# Binding a strand edge and its neighbouring helix

An exposed strand edge poses a mixed chemical problem: its backbone offers hydrogen bonds that a binder must win from water, among side chains both greasy and polar. The target here, the small subunit of bacterial acetolactate synthase, presented such an edge beside a helix. Every structure and binding outcome below was predicted by computer, and none was measured.

Target sequence: MGENLHIVSALVANKSGVLNRISGLFSKRGYNIESLSVAFTEDRNYSRMTIVVNGDDYVLEQITKQLAKLVDVEYVAQLDPDQAVHRELLLVKINATPKQRAEIESTVRLYKAKPIDLSPNSMIIELTGQSNKIDGFLQVISEYGIIEMARTGLTALQRGEKNIKQLENSNEEINNNGKKYL

Starting design, a 74-residue minibinder: SKIVYQVRYDNYASLLIEAEDDKDSKDVFFAVLAAASNVKDKYLDRVEAISVRRYKRGGKWFVELLMPFREDDQ

Computed backbone of the complex, before any changes:
Amino acid sequence: MGENLHIVSALVANKSGVLNRISGLFSKRGYNIESLSVAFTEDRNYSRMTIVVNGDDYVLEQITKQLAKLVDVEYVAQLDPDQAVHRELLLVKINATPKQRAEIESTVRLYKAKPIDLSPNSMIIELTGQSNKIDGFLQVISEYGIIEMARTGLTALQRGEKNIKQLENSNEEINNNGKKYL
Amino acid sequence: SKIVYQVRYDNYASLLIEAEDDKDSKDVFFAVLAAASNVKDKYLDRVEAISVRRYKRGGKWFVELLMPFREDDQ
């Protein structure tokens, strides 16, 4: 847990003022949030908010507790990053001369990335994956020069059959028992 | 903090800000999130997603907003 990244998932109502209220709450506390992503779910009345926190267990617990108090937050759960599917999307445009293409294509293939656009002296590459995979890819291809890029924040779902309500219940049970070992 | 670029299309908005330091980047993160929240409140269903990231690159701190919109109906 320590300084590791932590993932909080919340199901929030899709109505005016909700996101602004959550933003204000977190701003007053100055939490060390690395990313916050929110998008519609299969039920358009709700959005899923995915929060990646860089900090200790105290910050994670405070974010979870503060969200749970809001009437417009239906459920909130901490995800176990080792037992969750989590992804970011990267689109990156790099310099790519004709002489460099074979080398770039080899790197792209090794990372399971996709070349999406090829121009005389540039290439756009698409990569989805965990944050560390995307970081590693960017480190390797940075030598060609990054023209521009767009990278989403993390989105995540816990593996298995439990939905967020069931995960919320399990988090409470685990926190009551597991916290005495932290 | 300073704007590095700001892009706005009918179906997409992007903003990248370079922060002064780690502490400033946290303040910028929440300011950007608040601005995006105001846009979401105004356009509701047209804002499909909001993503705000805070990261360090080359010794500098950045905050990046991506906000796709649903295109206008005809």

The binder's third strand paired with target Glu34, Leu36 and Val38, while its helix lay across the neighbouring surface. Each candidate carried binder mutations and was compared with the baseline, the best design so far.

## The helix and the sheet

The first candidate combined A49N and L66Y. Binder Ala49 had rested on target Ala39, and Leu66 on target Ala150, Arg151 and Thr152. It ranked about level, so the baseline stayed. Both replacements kept their partners except Arg151, suggesting room for larger side chains.

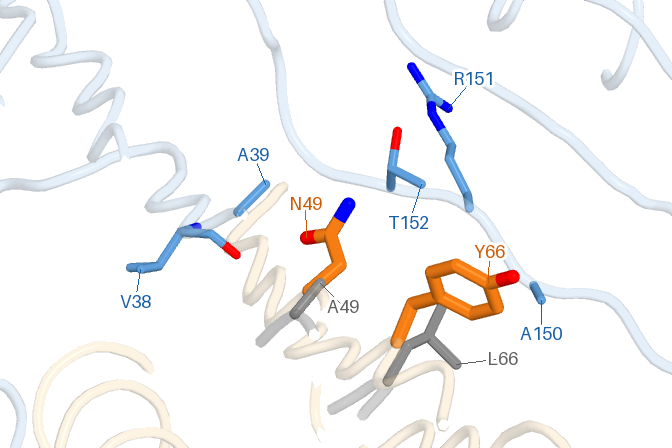
L66Y and A49N near target Ala39, Ala150 and Thr152, with old side chains gray, new ones orange and target residues blue. These views use one predicted model apiece and draw its polar contacts as dashes; a bond that most other predictions lack is treated as absent in the text.

Next came F29E, D41Y, V47L and S51L. Binder Phe29 had packed against target Ile33 and Ser35, Asp41 and Ser51 had hydrogen-bonded to the target backbone at Gly17 and Gly153, and Val47 had grazed target Phe40. The candidate scored far below the baseline, with no reliable placement. Burying a charge against Ile33 was one plausible cost.

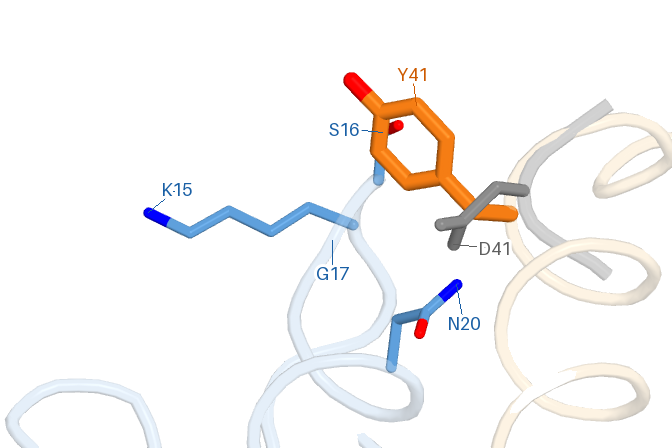
D41Y, overlaid on the baseline pose, near target Ser16, Gly17 and Asn20.

A34T and D41S changed binder Ala34, barely reaching target Asn20 and Ser23, and Asp41, beside target Ser16 and Gly17. Predicted binding hardly moved. Thr34 hydrogen-bonded to target Ser23, and Ser41 to target Ser16, Gly17 and Asn20. These bonds may merely have replaced bonds to water.

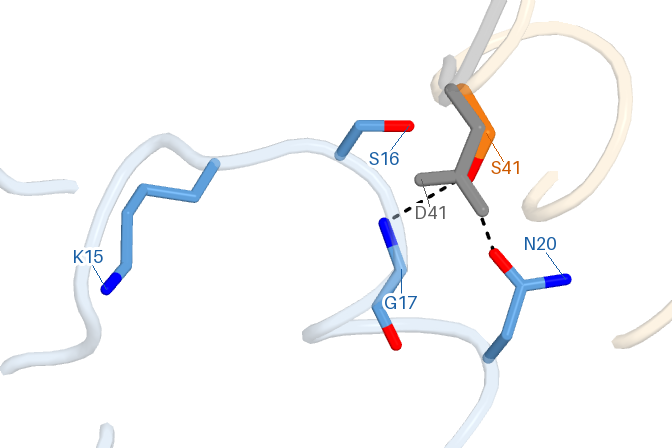
D41S beside target Ser16, Gly17 and Asn20.

K40S and A49G shortened binder Lys40, which skimmed target Asn14 and Phe40, and Ala49, on target Ala39. The pair came out behind in the prediction. Ser40 found no steady partner and Gly49 scarcely touched the target. Glycine probably sacrificed packing and loosened the strand, though it was not tested alone.

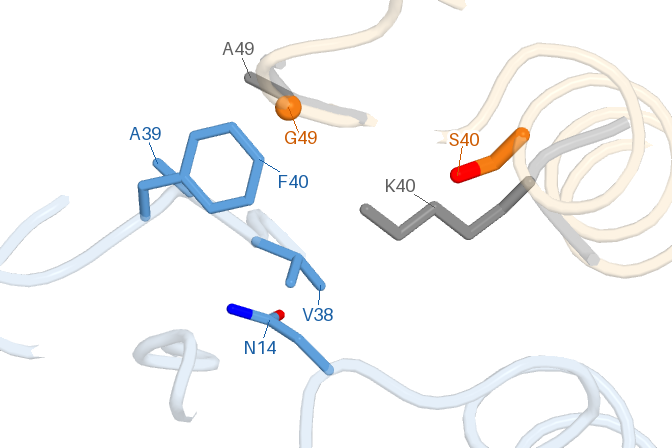
A49G and K40S near target Asn14, Ala39 and Phe40.

## The helix face and its neighbours

L33H and R54Q replaced binder Leu33, packed on target Ser23 and Leu36, and Arg54, which hydrogen-bonded to target Asn32 and paired with Glu34. They were predicted to weaken binding greatly. His33 bonded to target Ser23 and still touched Leu36, while Gln54 traded Asn32 for the target's Ile33 backbone. A polar ring may have suited the greasy Leu36 surface poorly.

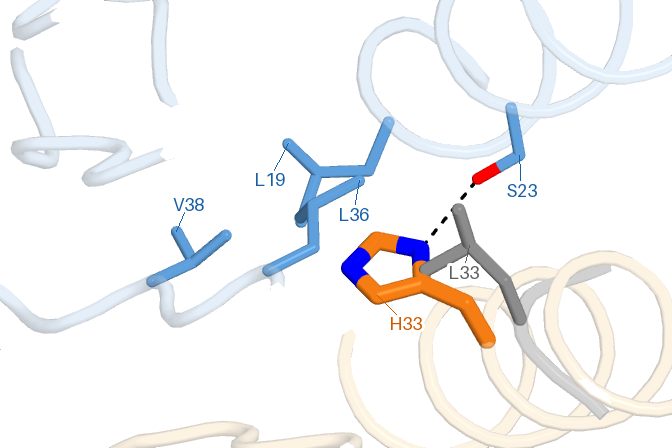
L33H beside target Ser23 and Leu36.

Another candidate carried F29H, L33Q, I50F and R53H. Binder Phe29 and Leu33 had covered target Ile33 and Leu36, Ile50 had paired with target Val38, and Arg53 had lain along target Arg151 to Gly153. It ranked far lower, and no dependable pose emerged. Making two hydrophobic helix positions polar was a likely contributor.

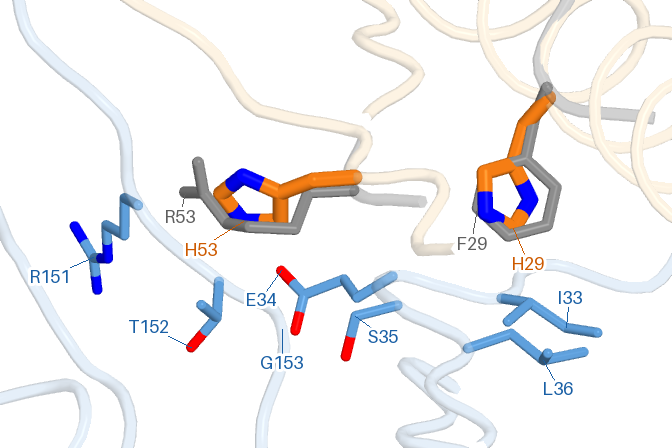
R53H and F29H, overlaid on the baseline pose, near target Ile33, Ser35 and Arg151.

F30Y and S37A altered binder Phe30, on target Phe26, Ser27 and Ile33, and Ser37, on target Leu19 and Asn20. This candidate scored above the baseline and replaced it. Tyr30 kept the ring's packing and added a hydrogen bond to the target's Tyr31 backbone. Ala37 kept its partners, and alanine generally favors helices and nonpolar neighbours. Either mutation could have supplied the gain.

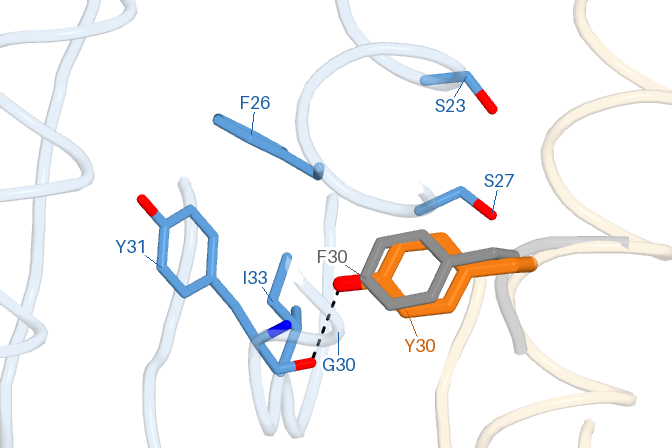
F30Y among target Phe26, Ser27, Tyr31 and Ile33.

F29K, Y30F, I50T and E64D followed. Binder Phe29 and Tyr30 had shared target Ile33, with Tyr30 also bonding to Tyr31; Ile50 had paired with target Val38, and Glu64 had brushed target Met149 to Arg151. The prediction put this candidate far behind, without a trustworthy pose. Phe30 had docked in the starting design, so charged Lys29 was a likelier cause.

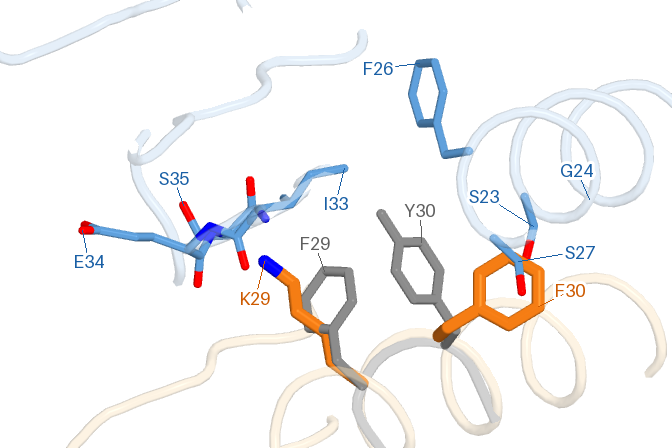
Y30F and F29K, overlaid on the baseline pose, near target Phe26, Ser27 and Ile33.

A34M, A37S, D45V and I50L came together. Binder Ala34 and Asp45 had only fringe contacts, Ala37 sat on target Leu19 and Asn20, and Ile50 paired with target Val38. The set was predicted to impair binding. Yet Met34 reached target Ser23 and Gly24, Ser37 bonded to Ser23, and Leu50 packed on target Leu19 and Val38. The contacts did not explain the decline.

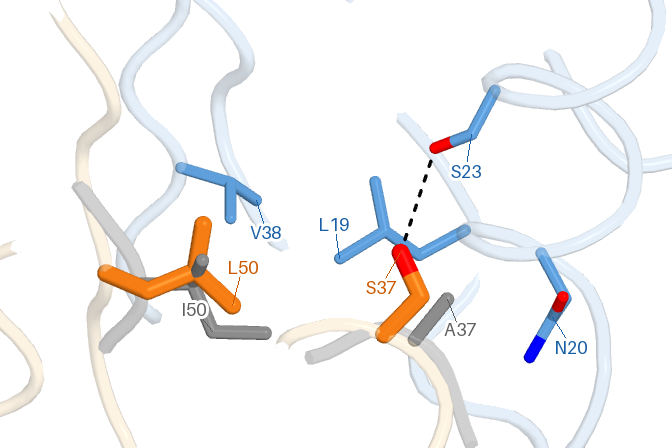
I50L and A37S near target Leu19, Ser23 and Val38.

The next candidate bore F29T, A37M, R53L and R54Y. Binder Phe29 and Ala37 had covered target Ile33 and Leu19, Arg53 had formed a salt bridge with target Glu88 in at least one baseline model, and Arg54 had bonded to target Asn32. It scored far below the baseline. Thr29 hardly reached target Ile33, Tyr54 lost the Asn32 bond, and binder Leu33 left target Ser23. Bulky Met37 may have propped the helix away.

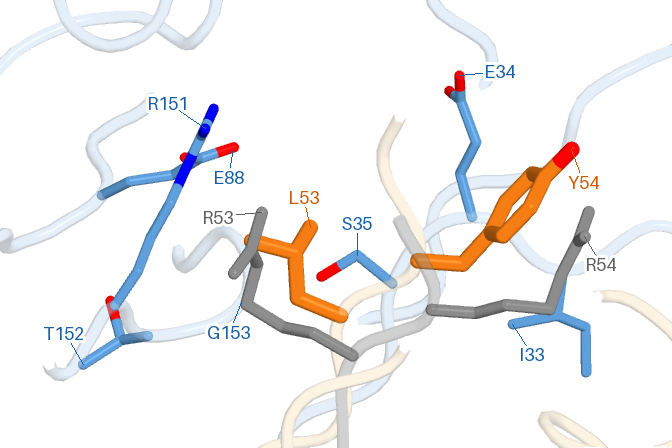
R53L and R54Y near target Glu34, Glu88 and Arg151.

## The rim and the paired strand

K26R and E48L changed binder Lys26, against target Asn32, and Glu48, salt-bridged to target Arg44. The ranking was essentially unchanged. Arg26 kept the same partner, while Leu48 packed on target Phe40, perhaps compensating for the lost bridge.

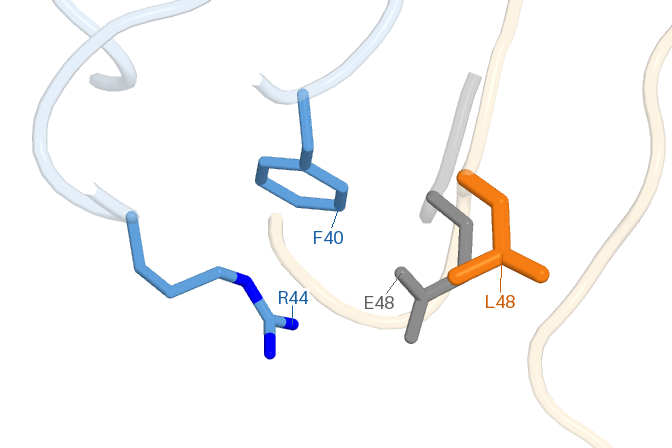
E48L beside target Phe40 and Arg44.

V7T, K26R, Y43E and S51H were then combined. Binder Val7 and Tyr43 had no steady target contacts, Lys26 touched target Asn32, and Ser51 bonded to the target's Gly153 backbone. The candidate came out ahead in the prediction and became the baseline. His51 hydrogen-bonded to target Ser37 and packed on Ser37 and Thr152, and binder Leu44 gained target Asn14. The other replacements found no new partners, making histidine's reach the most visible explanation, though it was never isolated.

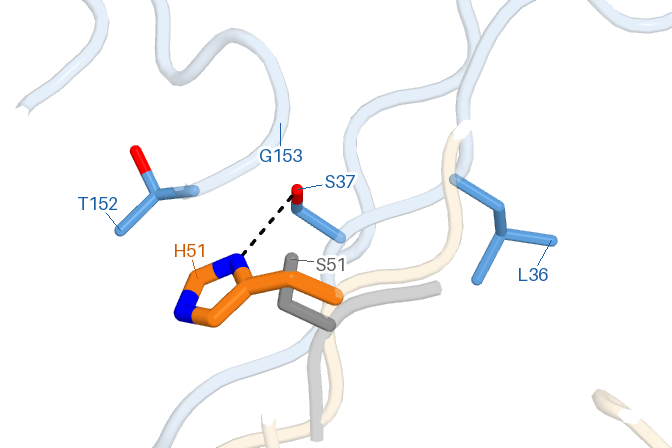
S51H near target Ser37, Thr152 and Gly153.

R53S and E64Q replaced binder Arg53, which bridged to target Glu88 but lay near the positive Arg151, and Glu64, which grazed target Met149 to Arg151. The candidate scored on a par with the baseline. Ser53 bonded to the target's Arg151 backbone, and Gln64 packed on that residue. Losing an attraction and a repulsion together may have evened out.

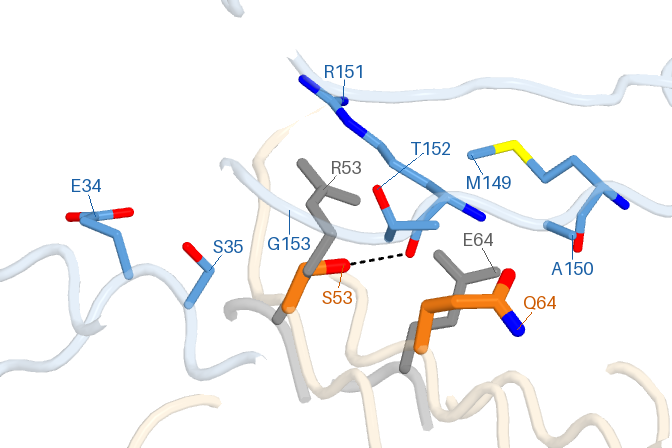
R53S and E64Q near target Met149, Arg151 and Thr152.

R26Q and A34N altered binder Arg26, on target Asn32, and Ala34, just within reach of target Asn20 and Ser23. Predicted binding held steady. Both new amides made only glancing contact, suggesting that these positions contributed little.

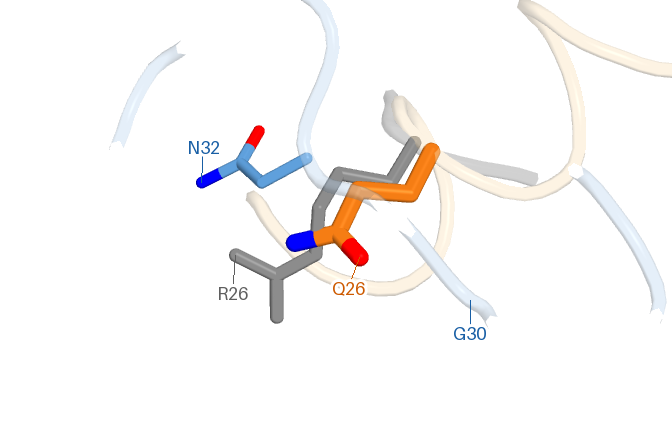
R26Q near target Gly30 and Asn32.

E48D and I50D changed binder Glu48, paired with target Phe40 and bridged to Arg44, and Ile50, paired with and packed on target Val38. The candidate ranked far lower and could not be placed with confidence. Aspartate forms strands poorly, and at position 50 it would probably have pressed a charge against valine.

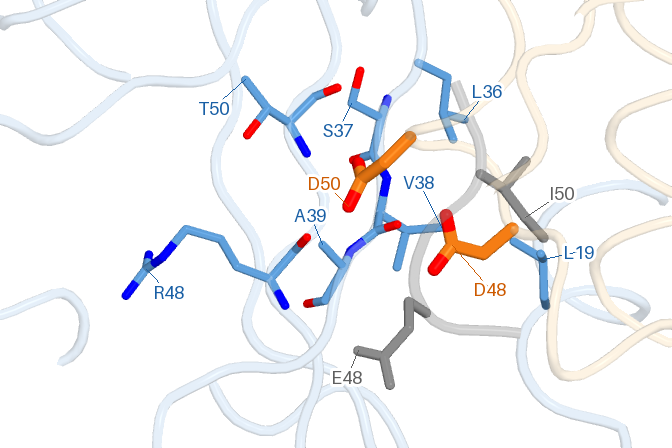
I50D and E48D, overlaid on the baseline pose, near target Leu19, Val38 and Ala39.

R26T and F29L replaced binder Arg26, on target Asn32, and Phe29, on target Ile33 and Ser35. The prediction came out about even, leaving the baseline in place. Thr26 hydrogen-bonded to target Asn32, and Leu29 still covered target Ile33. Every candidate with a polar or charged residue at 29 had fallen far behind, so hydrophobic bulk apparently mattered more than a ring, although other mutations always accompanied those changes.

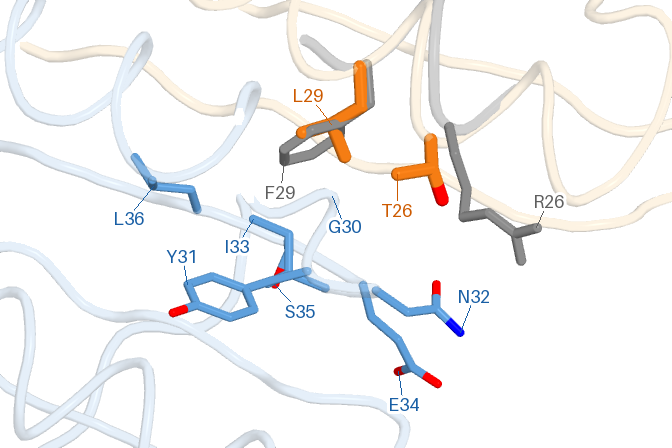
F29L and R26T near target Asn32, Ile33 and Ser35.

## What the target asks of a binder

The best design carried V7T, K26R, F30Y, S37A, Y43E and S51H. It ranked far higher than the start, with a confidently predicted interface.

Final sequence: SKIVYQTRYDNYASLLIEAEDDKDSRDVFYAVLAAAANVKDKELDRVEAIHVRRYKRGGKWFVELLMPFREDDQ

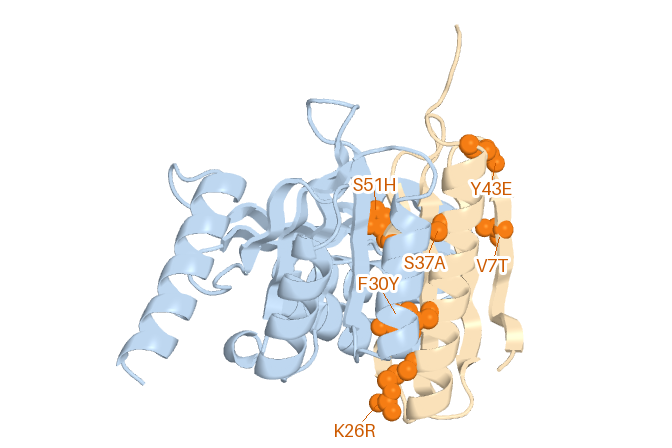
The final complex, with the target pale blue, the binder pale orange and side chains that differ from the start as orange spheres.

The predictions favored a binder strand paired with target Glu34 to Phe40, with isoleucine at binder position 50 over target Val38, histidine at 51 reaching target Ser37 and Thr152, and arginine at 54 bonding to target Asn32. On the binder helix, they favored phenylalanine or leucine at 29, tyrosine at 30, leucine at 33 and a small alanine at 37, together covering target Leu19, Phe26, Ile33 and Leu36. Binder positions 26, 53 and 66 appeared more forgiving.

Because mutations came in groups, these preferences remain inferences. The predictions argued against polar or charged residues at binder positions 29, 33 and 50, against glycine or aspartate in the pairing strand, and against assuming that extra hydrogen bonds make a better design.